User: The target is an archaeal restriction endonuclease: MEEEQDLKDLAASFLIPFLKEDRKKVKMIKDVKRETKNGKEYKFDFLILDEELNEEIGVLCKDWNRSISVNVVNSFVKTIKNLDLSFGIMIADKFSGPARVREENCDSLALINRGQMINWLQLKEENLSL

The starting binder is a nanobody: QVQLQESGGGLVQAGGSLRLSCTASGRIPIGYTMGWFRQAPGKDREFVAAIHWLGGTTDNAGSVKGRFTISRDNAKNTVYLQMNSLKPEDTAVYYCAAFRKSDRDGYGPNTYWGQGTQVTVSS

Structure prediction before any mutation:
Amino acid sequence: MEEEQDLKDLAASFLIPFLKEDRKKVKMIKDVKRETKNGKEYKFDFLILDEELNEEIGVLCKDWNRSISVNVVNSFVKTIKNLDLSFGIMIADKFSGPARVREENCDSLALINRGQMINWLQLKEENLSL
Amino acid sequence: QVQLQESGGGLVQAGGSLRLSCTASGRIPIGYTMGWFRQAPGKDREFVAAIHWLGGTTDNAGSVKGRFTISRDNAKNTVYLQMNSLKPEDTAVYYCAAFRKSDRDGYGPNTYWGQGTQVTVSS
């Protein structure tokens, strides 16, 4: 009954306008591979570069039919640390309570669900039509 | 290099209202939260309210819950603290801060502080 936009497409539509509200030099690269100094490879759905602050943000979309567990989030946090990225954003339909607690205790992590992105986009569209 | 500038403090009667503003100049690092702390004479600085950098989640200290509302204008890089039903015990210097989630107790080394604005609530 409900028609849902693909999560990765929604994330692309959300991330750049959202970050550009207070950032002038933001670039997004799709489907990126990064390696540690040890040669270990990690994949991201997007890598966001804030060239003004020299920040790198890894984005991973988890299009799963169940809530994202804290273990999945912990693995992502380790990836962000191993790659020395500035920040990590995980996007999914739903996060477990423990995953949200992990987010609160991690300065380099944000968890964004579909509802948060849709709500922000709707509010921005309403403001632009004024 | 981030500078925070508060405004809106002043003298007000108990039961009254004030609205504080804090504008950031320079670029706040990604993932930092903005919020307000306060310090009364002779007391430790205490957390008042914060709003997450994504703008969706707010947190208020218990002593001000229901009376103070924090909000953010993302386009202006400005946060606001609406203070209603003010009490004499709310008298303090109010500091705007930009801080990491782990520094919420007000003592973190990575916190950016404003100069503070005095709020005085008379009986």

How does it sit on the target?

Advisor: Every structure here, like every gain, loss or tie, is computed rather than measured. Numbering runs sequentially along each chain, without an antibody scheme.

In the binder's CDR1 loop, Arg27 forms a salt bridge with target Glu52, and Ile30 lies against target Ile57 and Phe87. CDR2's Trp53 and Leu54 cover a hydrophobic target patch of Phe18, Ala110 and Ile112. CDR3's Arg100, Lys101 and Ser102 gather around target Asp107, with Lys101 hydrogen-bonding to the target backbone at Glu103, Cys106 and Leu109.

User: What does Pro29→Ala/Ser102→Thr do in the binder?

Advisor: Predicted binding is essentially unchanged, so the starting design remains the incumbent. Position 29 only grazes the target either way. Threonine retains serine's hydroxyl and the hydrogen bonds to target Asp107, while adding contact with target Asn105.

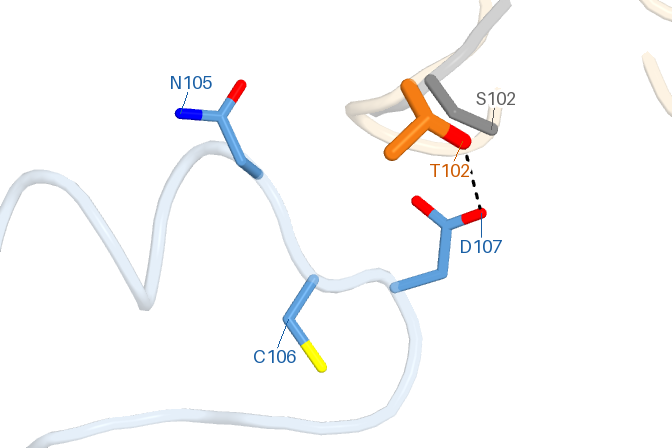
Ser102→Thr, with the old side chain gray, the new one orange, and target Asn105, Cys106 and Asp107 blue. The close-ups each come from a single predicted structure, whose polar contacts are dashed; a bond that most other predictions lack is treated as absent in the text.

User: And Ile28→Thr?

Advisor: This round also leaves predicted binding about the same. Isoleucine brushes target Arg23, whereas Thr28 hydrogen-bonds to it through the binder backbone. Binder Lys101 loses its bond to target Cys106, possibly offsetting that.

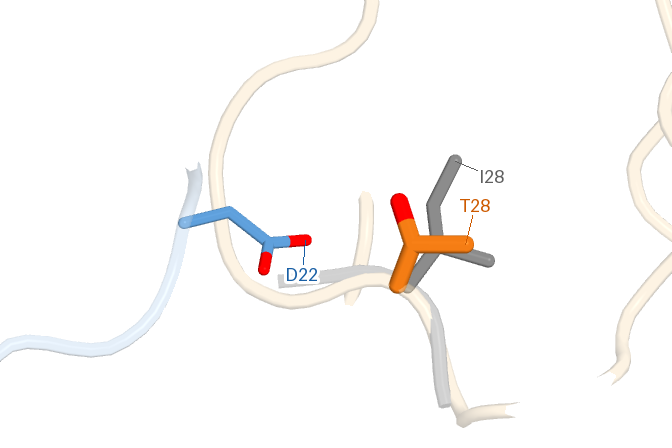
Ile28→Thr beside target Asp22.

User: What about Gly31→Pro?

Advisor: Predicted binding is reduced. Glycine lightly touches target Phe87, and the variant cannot be placed reliably. Proline's ring may restrict the loop unfavorably.

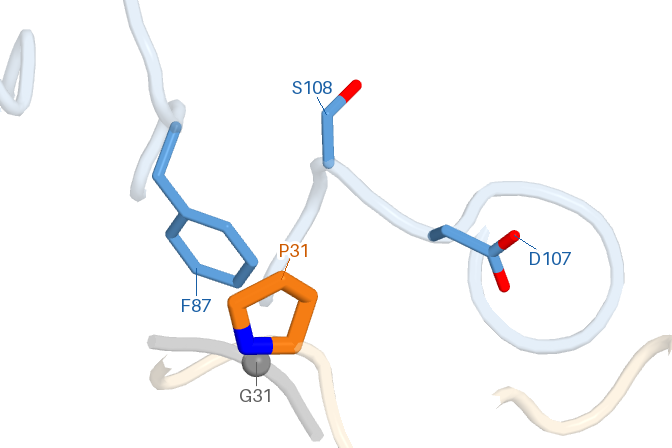
Gly31→Pro on the earlier pose, with target Phe87, Asp107 and Ser108.

User: And Gly31→Lys?

Advisor: The modelled interface improves, making this the incumbent. The pose shifts, and Lys31 reaches the target backbone at Glu103, Cys106 and Leu109, whose carbonyls plausibly suit its positive tip. Binder Lys101 gives up its bond to target Glu103 but gains a salt bridge with neighboring Glu104.

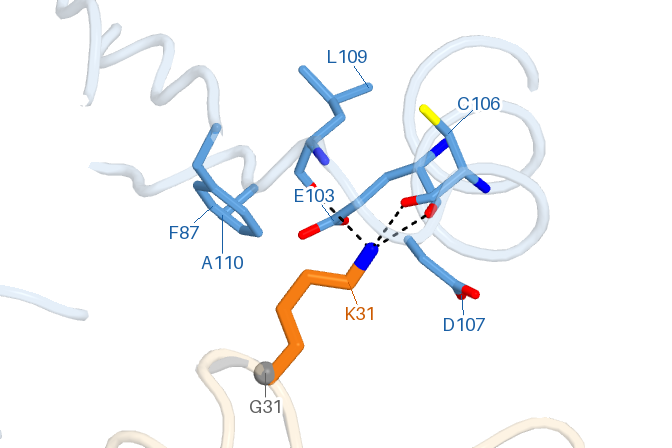
Gly31→Lys with target Glu103, Cys106, Leu109 and Ala110.

User: How does Leu54→Tyr fare?

Advisor: Predicted binding is sharply reduced. In this incumbent, leucine nestles among target Phe14, Phe18, Ile112 and Gln116. Tyrosine yields no dependable pose, perhaps because its larger ring lacks room in this arrangement.

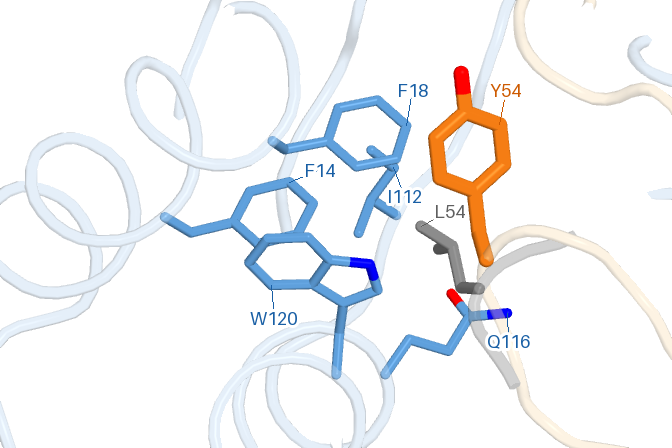
Leu54→Tyr on the earlier pose, with target Phe14, Phe18, Ile112 and Gln116.

User: What does Gly56→Gln do?

Advisor: Predicted binding is effectively unchanged, and glycine stays. Glutamine replaces a faint touch on target Asn119 with contact at target Gln116, to no evident benefit.

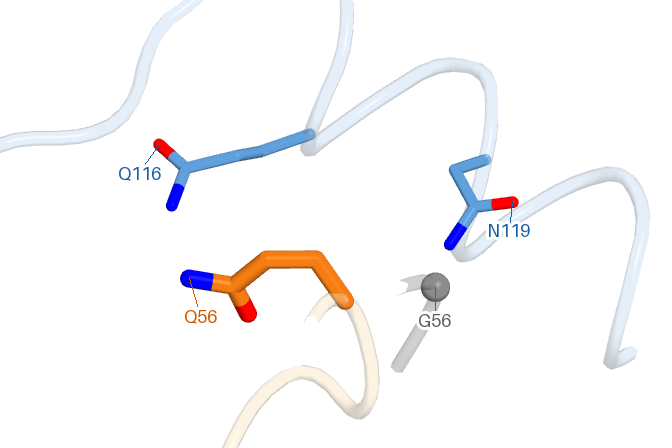
Gly56→Gln near target Gln116 and Asn119.

User: And Lys31→Ile?

Advisor: Predicted binding is improved, and Ile31 is carried forward. It loses lysine's hydrogen bonds and only skims target Ser86, Phe87, Asp107 and Ser108. However, the pose shifts: the backbones of binder Ile28 and Ile30 now bond to target Arg23 and Glu55, respectively. The gain may come from how the whole loop settles.

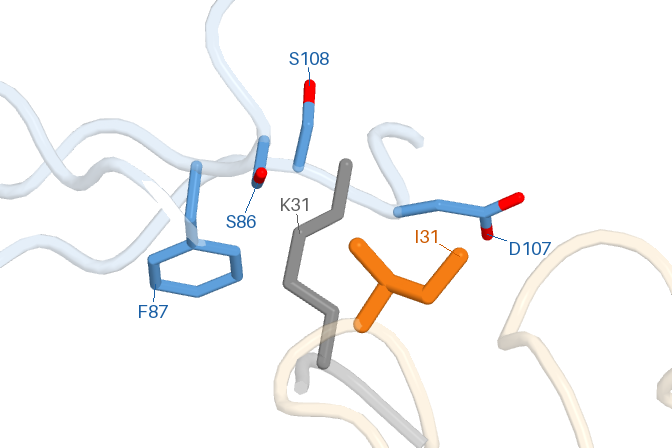
Lys31→Ile with target Ser86, Phe87, Asp107 and Ser108.

User: What happens with Arg27→Asp?

Advisor: The modelled interface deteriorates severely, leaving no trustworthy pose. Arginine forms salt bridges with target Asp50 and Glu52 and bonds to the target backbone at Asp22. A short, negative side chain would probably lose that reach and repel the acidic cluster.

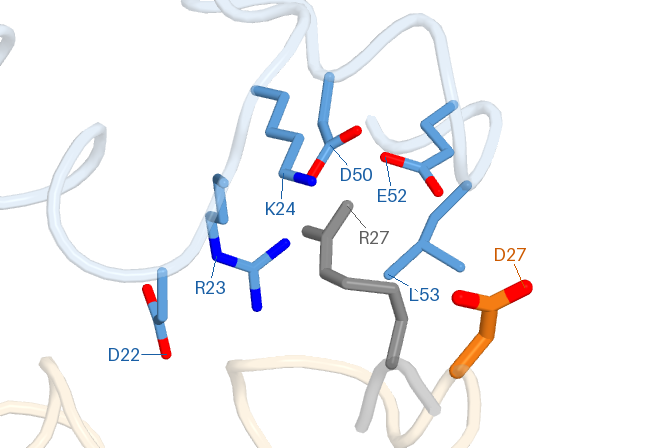
Arg27→Asp on the earlier pose, with target Asp22, Arg23, Asp50 and Glu52.

User: How about Thr33→Ser/Lys101→Asn?

Advisor: Predicted binding is greatly reduced. Neither residue at 33 makes steady contact. Asn101 merely brushes target Glu104, losing lysine's bonds to the target backbone, and the pose shifts. The shorter reach at 101 is the likelier cause, though this round does not separate the substitutions.

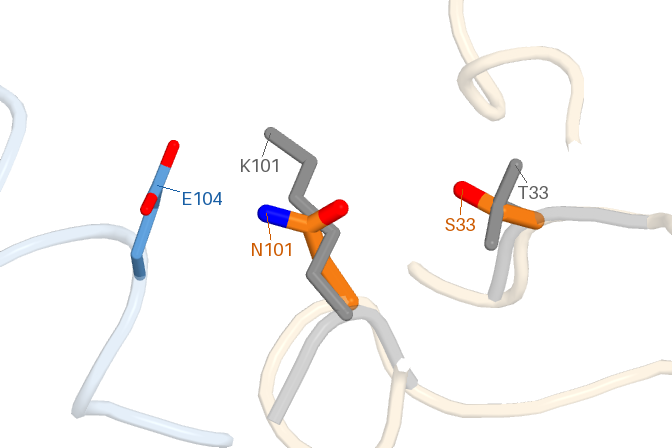
Thr33→Ser/Lys101→Asn with target Glu104.

User: And Leu54→Ser?

Advisor: The modelled interface deteriorates. Leucine rests on target Phe18 and Ile112, while serine, in a different pose, meets target Gln116 and Asn119. A small polar residue probably covers the hydrophobic patch poorly.

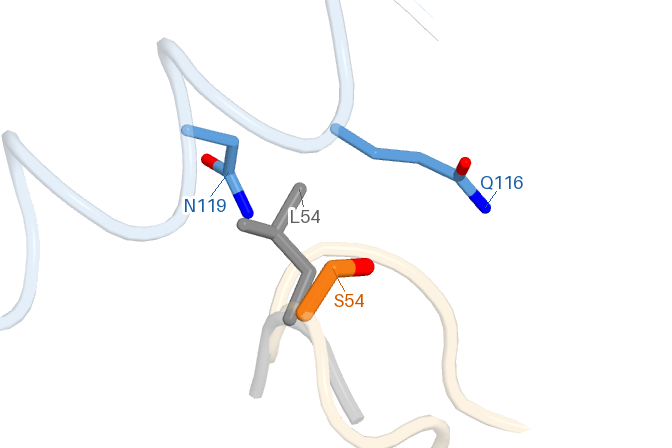
Leu54→Ser beside target Gln116 and Asn119.

User: What does Ile31→His do?

Advisor: It reduces predicted binding substantially. Histidine leans on target Asp107 in place of isoleucine's several light touches. These contacts do not explain so large a drop.

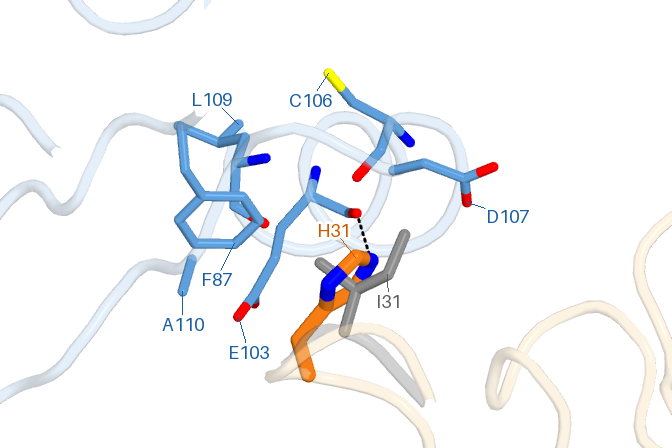
Ile31→His with target Phe87, Glu103, Asp107 and Leu109.

User: And Ser102→Ala?

Advisor: Predicted binding is strongly reduced, and the binder's placement becomes uncertain. Serine bonds to target Asp107 through both backbone and side chain. Alanine lacks the hydroxyl that the tolerated threonine keeps, suggesting that this group matters.

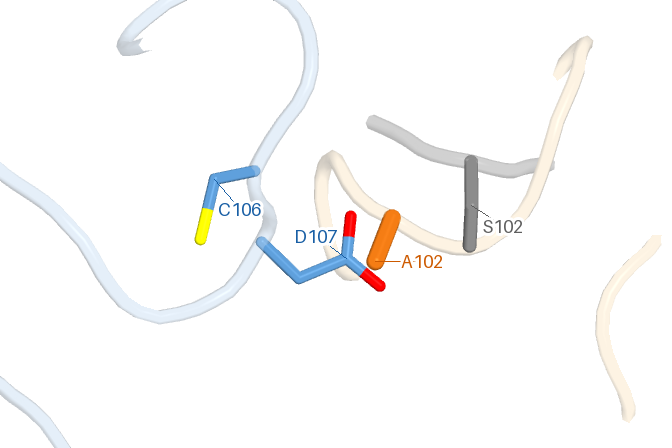
Ser102→Ala on the earlier pose, with target Cys106 and Asp107.

User: What about Leu54→Tyr on the present incumbent?

Advisor: The modelled interface improves greatly, and Tyr54 is kept. Where leucine contacts target Phe18 and Ile112, tyrosine lies against target Ala110 and Glu103, hydrogen-bonding to the latter. This design differs from the earlier tyrosine variant only in having Ile31 for Lys31, so the pose that accompanies isoleucine may give the ring room.

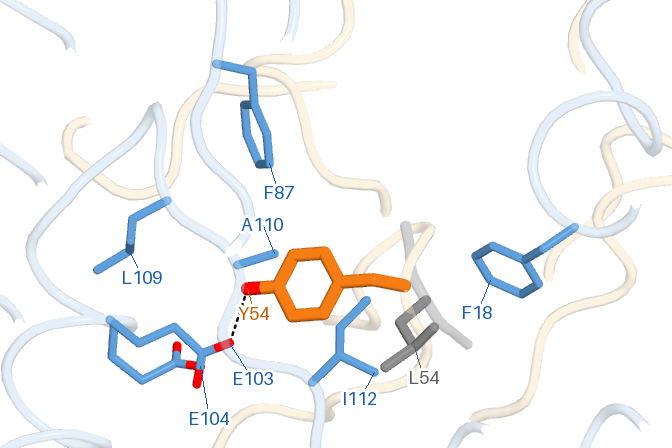
Leu54→Tyr with target Phe18, Glu103, Ala110 and Ile112.

User: How does Thr58→Leu/Arg100→Lys fare?

Advisor: Predicted binding is improved, and both substitutions join the incumbent. Position 58 still only grazes target Glu104, and Lys100 stays against target Asp107 without arginine's salt bridge. Binder Trp53 gains contact with target Ile89, while Tyr54 loses its hydrogen bond. These mixed changes offer no clear explanation, and neither substitution can be credited alone.

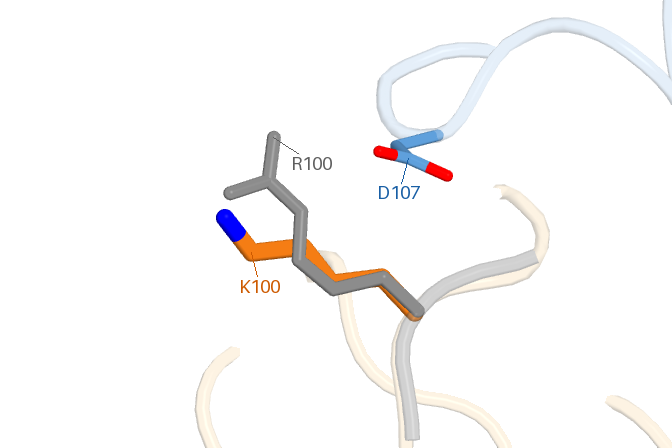
Arg100→Lys beside target Asp107.

User: And Ile31→Gly/Tyr54→Asn?

Advisor: The modelled interface deteriorates sharply. Glycine gives up isoleucine's contacts with target Asp107 and Ser108. Asparagine bonds to target Glu103 and the backbone of Leu111, but loses the ring's packing against target Ala110 and Ile112. Lost nonpolar contact may outweigh the new bonds, though either substitution could be responsible.

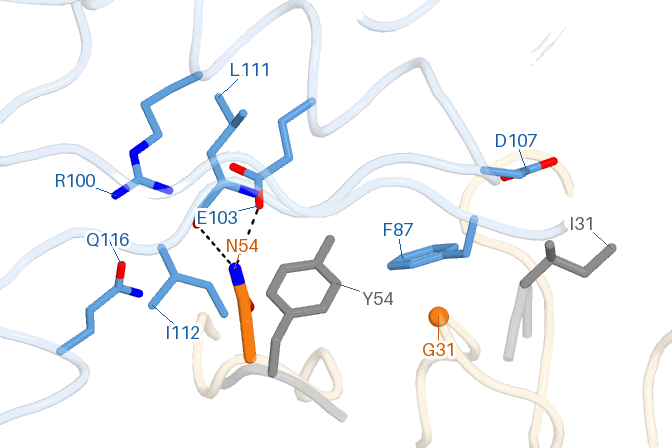
Ile31→Gly/Tyr54→Asn with target Phe87, Glu103, Asp107, Leu111 and Ile112.

User: What does His52→Gln do?

Advisor: Predicted binding is reduced, so histidine stays. It rests against target Glu104 and hydrogen-bonds to it, whereas glutamine makes no lasting contact. Binder Tyr54 regains its bond to target Glu103, apparently without making up the loss.

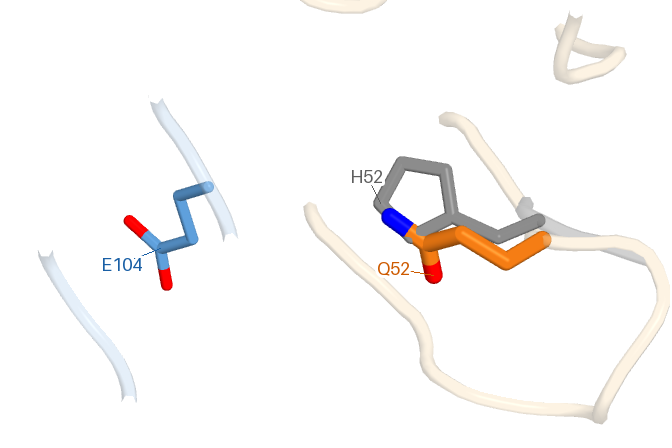
His52→Gln near target Glu104.

User: Which design comes out best overall?

Advisor: The one carrying Gly31→Ile/Leu54→Tyr/Thr58→Leu/Arg100→Lys. Its predicted binding is greatly improved over the start, and its interface is modelled with confidence.

Its sequence is: QVQLQESGGGLVQAGGSLRLSCTASGRIPIIYTMGWFRQAPGKDREFVAAIHWYGGTLDNAGSVKGRFTISRDNAKNTVYLQMNSLKPEDTAVYYCAAFKKSDRDGYGPNTYWGQGTQVTVSS

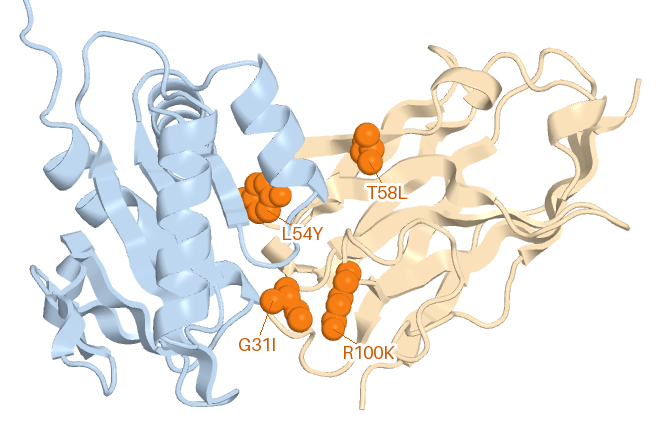
The whole final complex, with the target pale blue, the binder pale orange and the side chains that differ from the start as orange spheres.

User: What does this target want from a binder?

Advisor: The predictions favor positive and hydrogen-bonding side chains facing the target's acids and backbone: Arg27 at target Asp50 and Glu52, His52 at target Glu104, a hydroxyl at 102 for target Asp107, and probably Lys101 for the nearby carbonyls.

They also favor hydrophobic cover, with Ile30 and Trp53 around target Phe87, and Tyr54 over target Ala110 and Ile112. That tyrosine helps alongside Ile31 but hurts alongside Lys31, so the two positions are best judged together. Leu58 and Lys100 are supported only as a pair.

In the binder, the predictions argue against a negative charge at 27, proline or histidine at 31, glutamine at 52, small polar residues at 54 and alanine at 102.